Side-chain swaps in a minibinder against dTTP/UTP pyrophosphatase

The target, a Terrabacteria group dTTP/UTP pyrophosphatase, had the sequence: MAQARPPAHRRPAPGARLPPVSTWTTPLVLASGSARRRQILETVGIPIEVDPSRADESFSPGLPAEEAVVMLALRKATEVAARHPGRAILAADTLVRVDGQLLGKPNDSADARRMLGLLSGTWHDVLTGVVLVADGVVRERMAHTRVLFVDSTPAEIDRYVAGPEPYDKAGAYGIQAVAGWFIAEIRGSPSNVMGLPLAEVRELLAEAGLPLPALGS

The starting 70-residue binder had the sequence: MVALVISPSRAKKAELIFGDKLEYVPDPNPDPDKPSYPVLIFYPDGSVRLMKVSADSPEEAIRIALERNR

Predicted complex (target, then binder):
């Protein structure tokens, strides 16, 4: 159990013991095949067991994207939870939206060019639903981040889509590599743009009484 | 068979989430003095039930749902 927050001005006396921290005794099950999501969680010290969901990723065209990403994450989490009784399960789903259009993964290089052309010089939305199942209780969050791209030339876009980065990502880009050249501004969670909004994951874990490694929850 | 408690707002949208696999089951013992927990019950054949359970905790709601939907 985490101790009460220390007073804002207090420094521990020499020799004082820090309060005990909770640890993960069994890995968190990640209902996602995304290597980025696994790496983000492992970097913050959460041990991961990957079991990708096979849930249907379709949704009604009239459903707002903010609702759709949570619904899809919930489908993934509950599908995986049904085969892991007693385990903590985390799932996520991400959509990119620009000018009212939803962008998924590109089908080919022409589709990636089209998507990056739509993103050039404008703001777009990165929407992620995150669902945690713990002790049989389903909890959910939605993260909304806005990203501004610089104006890009067709030649710059052509060079980017010739590489491998676009083809497994909604919106045809990934922030941590070459696509960093395209980003002028992020409003909201940088980790959401990477694939998993850690602020929202932190809130879910805290609500479920699960550990936040290195922070001592 | 697995039972999971979901939020009331998600219970209202359960058909959008689970489609034709979903069956609604009435609360076996309604009690207005207790919280009501929406519980999803998943069967090995892929079917899903949604049952509202009057209970003092999510843990109790899960136990009730499992007993009543075997």
């Amino acid at each position: 159990m985490a101790q009460a927050r220390p007073p804002a001005h207090r420094r521990p006396a020499p020799g004082a013991r820090l309060p005990p921290v909770s640890t993960w005794t069994t890995p968190l099950v990640l209902a996602s095949g995304s290597a980025r999501r696994r790496q983000i969680l492992e970097t913050v010290g959460i041990p991961i067991e990957v079991d990708p969901s096979r849930a249907d990723e379709s949704f009604s065209p009239g459903l707002p994207a903010e609702e759709a990403v949570v619904m899809l994450a919930l489908r993934k989490a509950t599908e995986v939870a049904a085969r892991h009784p007693g385990r903590a399960i985390l799932a996520a789903d991400t959509l990119v939206r620009v000018d009212g259009q939803l962008l998924g993964k590109p089908n080919d290089s022409a589709d990636a060019r089209r998507m990056l052309g739509l993103l050039s010089g404008t703001w777009h939305d990165v929407l992620t639903g995150v669902v945690l199942v713990a002790d049989g209780v389903v909890r959910e969050r939605m993260a909304h981040t806005r990203v501004l791209f610089v104006d890009s030339t067709p030649a710059e876009i052509d060079r980017y889509v010739a590489g491998p980065e676009p083809y497994d990502k909604a919106g045809a880009y990934g922030i941590q590599a070459v696509a960093g050249w395209f980003i002028a501004e992020i409003r909201g969670s940088p980790s959401n743009v990477m694939g998993l909004p850690l602020a929202e994951v932190r809130e879910l874990l805290a609500e479920a009484g699960l550990p936040l490694p290195a922070l001592g929850s | 068979m697995v039972a999971l408690v979901i939020s009331p707002s998600r219970a209202k949208k359960a058909e959008l989430i689970f489609g034709d696999k979903l069956e609604y089951v009435p609360d076996p013992n309604p009690d207005p003095d207790k919280p009501s927990y929406p519980v999803l019950i998943f069967y090995p054949d892929g079917s899903v039930r949604l049952m509202k359970v009057s209970a003092d905790s999510p843990e109790e709601a899960i136990r009730i749902a499992l007993e009543r939907n075997r």

The target site comprised a helical face running from Glu67 to Ala82, the nearby loop residue Leu63, and a strand-and-loop segment from Val133 to Glu140. The binder's first strand paired with target Gly136 and Val138, while binder Arg10 and Lys13 faced the site's glutamates. All structures and outcomes here came from prediction, and none from laboratory measurement. Swaps always refer to the binder, and the starting sequence served as the first working design.

Step 1 made V2I, R10H, K13R and P58D. Binding-wise, the variant was predicted to be impaired. In the binder's first helix, Arg10 had formed salt bridges with target Glu67 and Glu140. The shorter, mostly neutral histidine still packed against target Leu74 and Glu140 but made neither bridge, a plausible cause of the decline. Binder Arg13 preserved its link to target Glu67, Ile2 added target Ala81, and Asp58 stayed against target Val137.

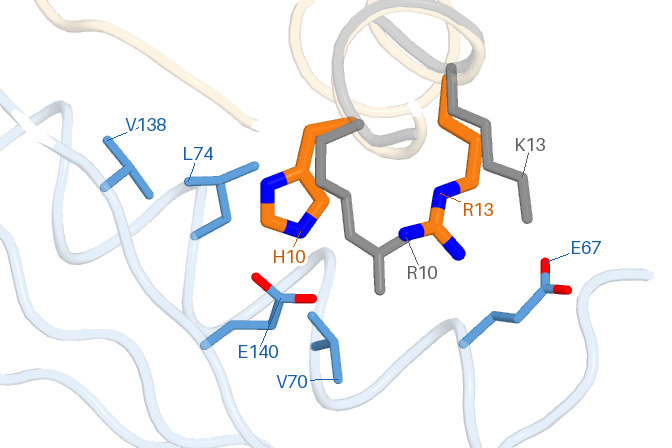
R10H and K13R near target Glu67, Leu74 and Glu140, with old side chains gray, new ones orange and target residues blue. These views use one predicted model apiece and draw its polar contacts as dashes; the text goes by what most predictions agree on, which may be fewer bonds.

Step 2 introduced V2L, A3L, V5A and F18L. With these swaps adopted, the modelled binder held the target more loosely. Binder Ala5 kept the backbone hydrogen bonds between the strands but lost valine's packing on target Val137, and binder Leu18 lacked phenylalanine's contact with target Leu74. This thinner hydrophobic cover may have outweighed binder Leu2 reaching target Ala81. Binder Leu3, like the alanine before it, only grazed the target.

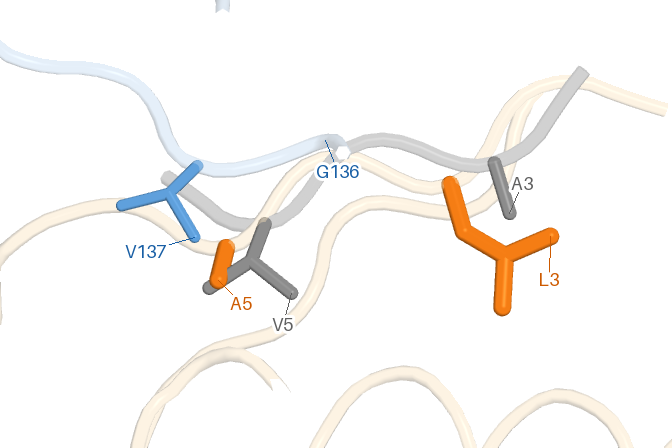
V5A and A3L beside target Gly136 and Val137.

Step 3 combined L4M, R10K, I17Y and F42L. Carrying them, the binder fell far below the working design in predicted binding. Binder Lys10, although positive, made neither of arginine's salt bridges. Binder loop residue Ile17 had packed on target Met71, Leu74 and Arg75, whereas tyrosine touched only Met71 and lost the backbone hydrogen bond to Arg75. Binder Met4 and Leu42 also gave up target Gly136 and Ala82, respectively, so the losses were widespread.

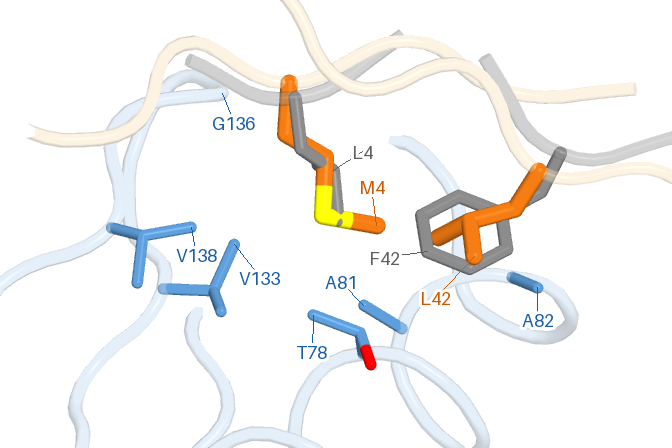
L4M and F42L near target Thr78, Ala82, Gly136 and Val138.

Step 4 tried V2L, A3V, L4Y and F42L, which probably impaired binding, according to the prediction. The binder's first strand slid along the target. Its Leu2 took the patch around target Thr78 and Val138, Val3 took over the backbone bonds from Val5, and Tyr4 moved toward target Leu74 and Glu140. Tyrosine's hydroxyl may have suited the largely nonpolar patch poorly, although the swap was not tested alone.

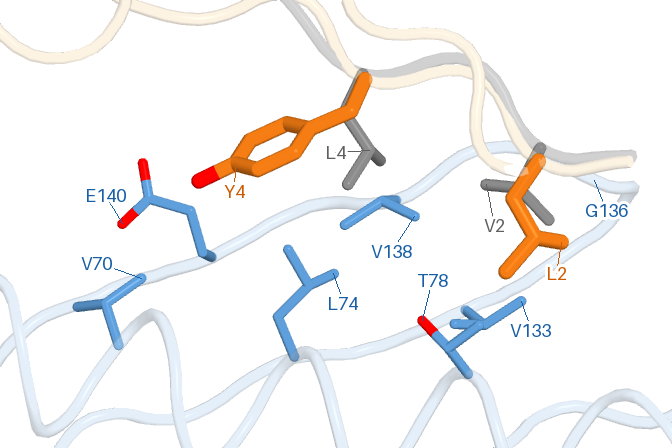
L4Y and V2L near target Leu74, Thr78, Val138 and Glu140, with the old binder laid onto the new pose.

Step 5 made A3V, V5E, R10T and F42Y. In computed binding, this variant was severely impaired. Binder Thr10 hydrogen-bonded to target Glu140 but could not replace arginine's charge or its packing on target Val70 and Leu74. Binder Glu5 kept the strand pairing, yet neither it nor Pro58 now packed on target Val137. An added contact from binder Tyr42 to target Glu79 evidently did not compensate.

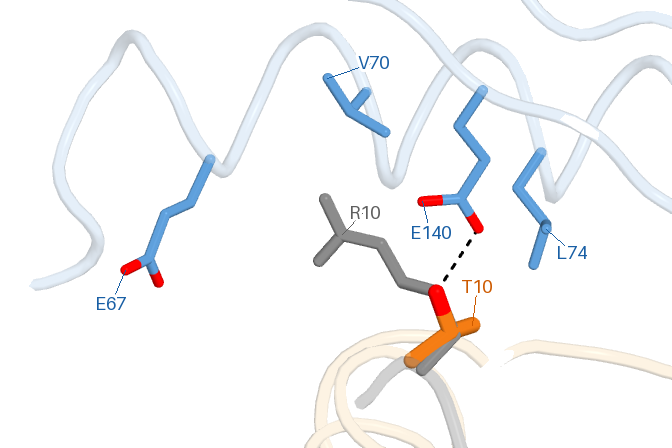
R10T near target Glu67, Val70, Leu74 and Glu140.

Step 6 paired L4F with I17G. Once these were adopted, the binder was predicted to bind more tightly, and it became the working design. Binder Phe4 retained leucine's contacts with target Thr78 and Gly136 and exchanged Val138 for Ala81 and Val133, suggesting that the ring filled the space between helix and strand better. Binder Gly17 shed isoleucine's packing but kept the backbone bond to target Arg75. Its flexibility may have let the loop resettle, since binder Leu16 now met target Leu63 and Lys13 packed against target Glu67. The two swaps' contributions could not be separated.

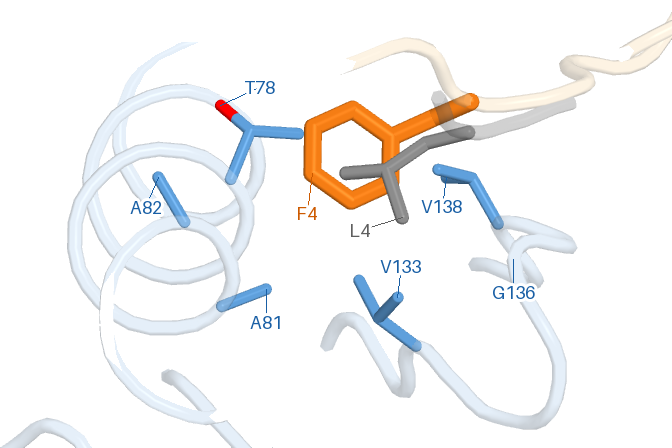
L4F among target Thr78, Ala81, Val133, Gly136 and Val138.

Step 7 introduced V2E, R10S, L16E and P58K. Carrying these, the binder was expected to bind far more weakly than the working design. It could not be placed reliably, so only the old contacts offered clues. Serine removed the positive charge facing target Glu67 and Glu140, while the other swaps put charges where the binder had met nonpolar target Ala82, Leu63 and Val137.

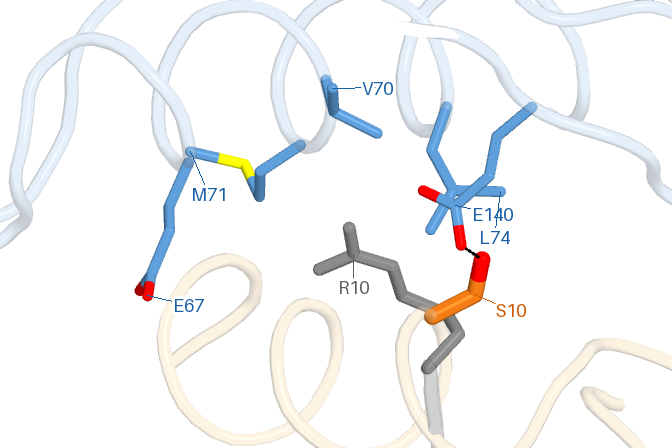
R10S with target Glu67, Met71, Leu74 and Glu140.

Step 8 combined V5L, I6L, R10K and F18M, which in the model greatly impaired binding. Despite the conservative chemistry, no dependable arrangement emerged. Binder Val5 and Ile6 had lain against target Val137 and Val138, and leucine favors an extended backbone less than these beta-branched residues do. Losing binder Arg10, or Phe18's ring against target Leu74, could also have mattered.

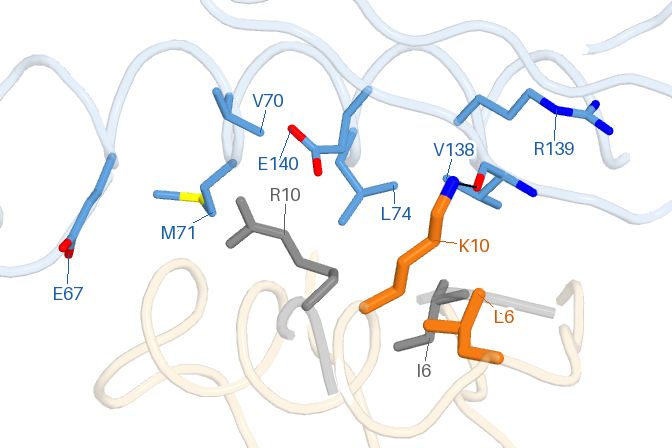
R10K and I6L with target Glu67, Leu74, Val138 and Glu140.

Step 9 made just R10K and L16I. Binding-wise, the prediction was again much poorer, and the binder's position was uncertain. Isoleucine may have disturbed the binder loop beside target Leu63, but R10K was the swap shared with steps 3 and 8. This suggested that charge alone was insufficient, and that spanning target Glu67 and Glu140 called for arginine's broad guanidinium group.

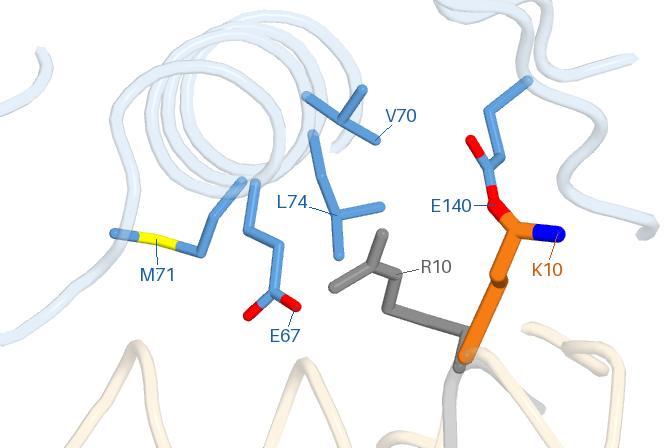
R10K with target Glu67, Val70, Leu74 and Glu140.

Step 10 tried F4D, K13V, G17A and F42R. With these in place, computed binding was far looser, and no trustworthy complex formed. Aspartate and arginine put charges where the binder's phenylalanines had packed around target Thr78, which was probably costly. Valine also removed binder Lys13's means of pairing with target Glu67, and alanine restricted the loop near target Arg75.

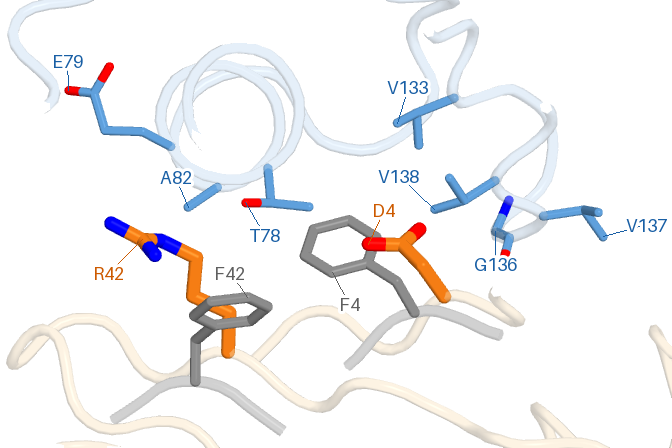
F4D and F42R with target Thr78, Ala82, Val133 and Gly136.

Step 11 introduced A3H, K13H, L16A and G17F. Carrying them, the binder was much weaker in predicted binding than the working design, and its placement was unresolved. Histidine at binder position 13 was unlikely to sustain the salt bridge to target Glu67, alanine offered target Leu63 little surface, and phenylalanine added bulk where glycine had bonded to target Arg75.

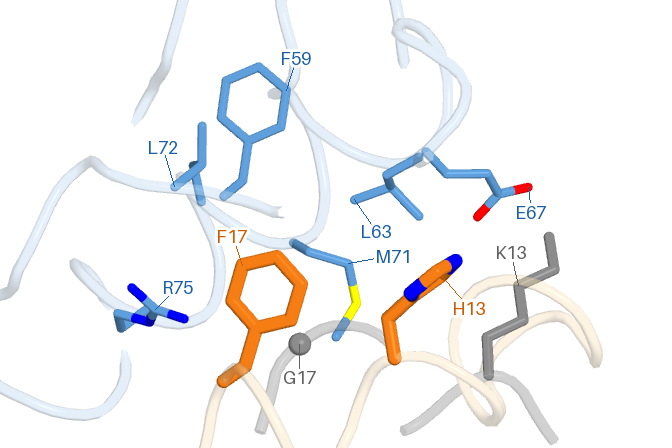
G17F and K13H with target Leu63, Glu67, Met71 and Arg75.

Step 12 combined S9E, A14E, P44D and E59R. Together these probably improved binding, as modelled, and all were carried into the working design. None of these helix and loop positions touched the target consistently, before or after. Elsewhere, binder Arg10 packed on target Val70 again, binder Glu15 replaced Leu16 against target Leu63, and binder Phe18 left target Leu74. The contacts did not explain the gain, which may have arisen indirectly through the binder's shape or charge distribution.

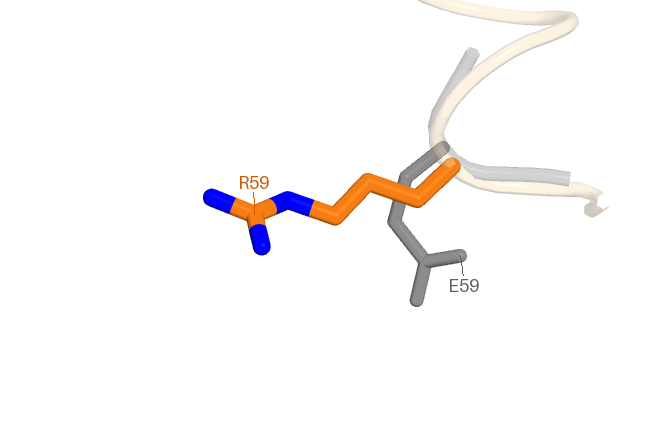
E59R, with no target residue close enough to be drawn.

Step 13 restored starting residues through F4L, E9S, E14A and G17I. In predicted binding, the variant was strongly impaired. Binder Leu4 lost the ring's contacts with target Ala81 and Val133. Binder Ile17 recovered its packing on target Met71, Leu74 and Arg75, but its neighbors Lys13, Glu15 and Phe18 each lost packing contacts. The result was consistent with step 6, although the simultaneous reversions at positions 9 and 14 left the cause uncertain.

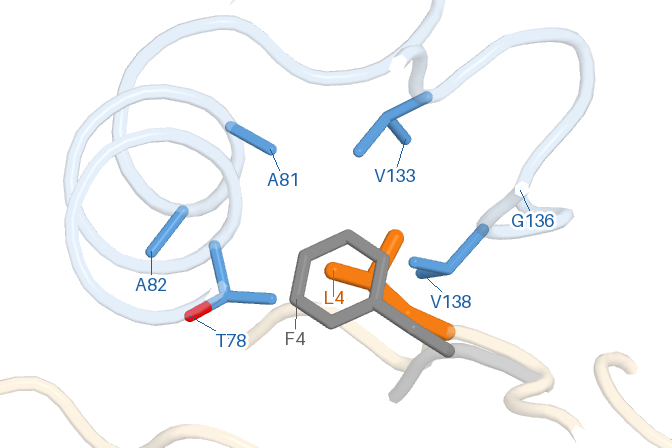
F4L among target Thr78, Ala81, Val133, Gly136 and Val138.

Step 14 paired E15L with I41L. Once they were adopted, the binder was expected to bind more loosely. Binder Glu15 had packed on target Leu63 and Met71, yet the more hydrophobic leucine made no lasting contact. Binder Gly17 and Phe18 also let go of target Arg75, suggesting a displaced loop. Position 41, in the binder's third strand, stayed clear of the target, though an indirect effect remained possible.

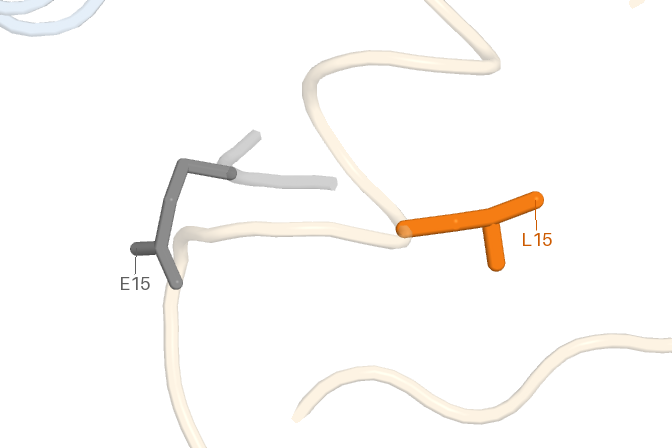
E15L, with the old binder laid onto the new pose and no target residue near enough to draw.

Step 15 made A11L, E14K, R59D and I62T. Carrying these, the binder dropped far below the working design in computed binding and could not be positioned with confidence. Of the replaced residues, only Ile62 in the binder's second helix had packed on the target, at Gly136, and threonine offered less nonpolar surface. The charge reversals at positions 14 and 59 may also have undone the benefit of step 12.

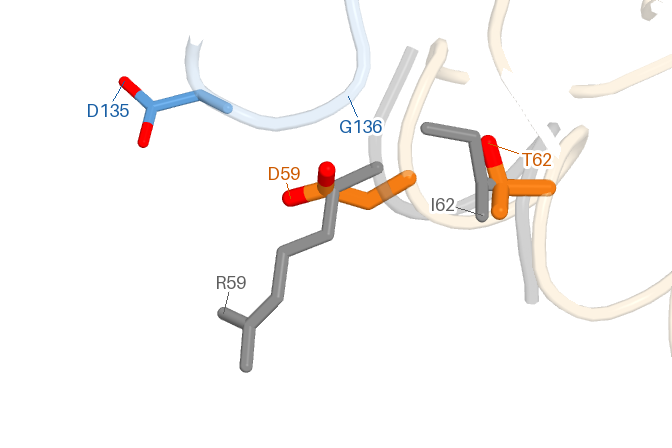
I62T and R59D with target Asp135 and Gly136.

The best design was that of step 12, carrying L4F, S9E, A14E, I17G, P44D and E59R. Its modelled interface was confident, and its predicted binding far exceeded that of the start.

Its sequence was: MVAFVISPERAKKEELGFGDKLEYVPDPNPDPDKPSYPVLIFYDDGSVRLMKVSADSPREAIRIALERNR

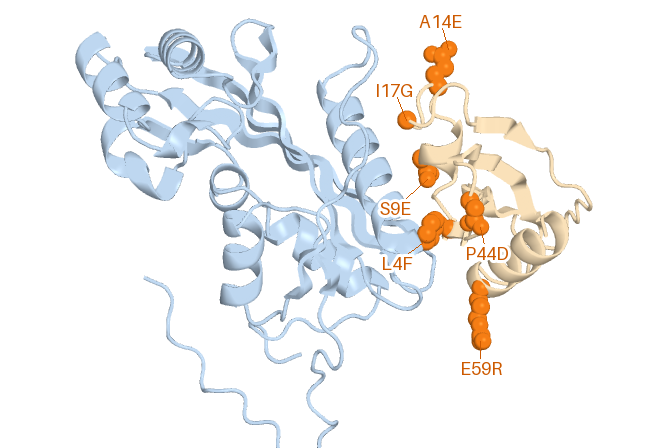
The whole final complex, with the target pale blue, the binder pale orange and side chains that differ from the start as orange spheres.

Overall, the predictions favored a binder strand paired with target Gly136 and Val138 through the backbone of Val5, with Phe4 covering target Thr78, Ala81 and Val133. Nonpolar binder residues Val2, Ile6, Phe42, Pro58 and Ile62 surrounded this core. Target Glu67 and Glu140 were best served by arginine at binder position 10, with Lys13 also pairing with Glu67. In the binder loop, the favored arrangement placed Glu15 against target Leu63 and Met71, and a flexible Gly17 and aromatic Phe18 against target Arg75.

Because swaps were always made in groups, individual preferences remained inferences. The predictions argued against replacing binder Arg10, even with lysine, against putting charged groups on the nonpolar contacts, and against bulk at position 17. They also favored keeping binder Glu9, Glu14, Asp44 and Arg59 as a set, although none packed on the target.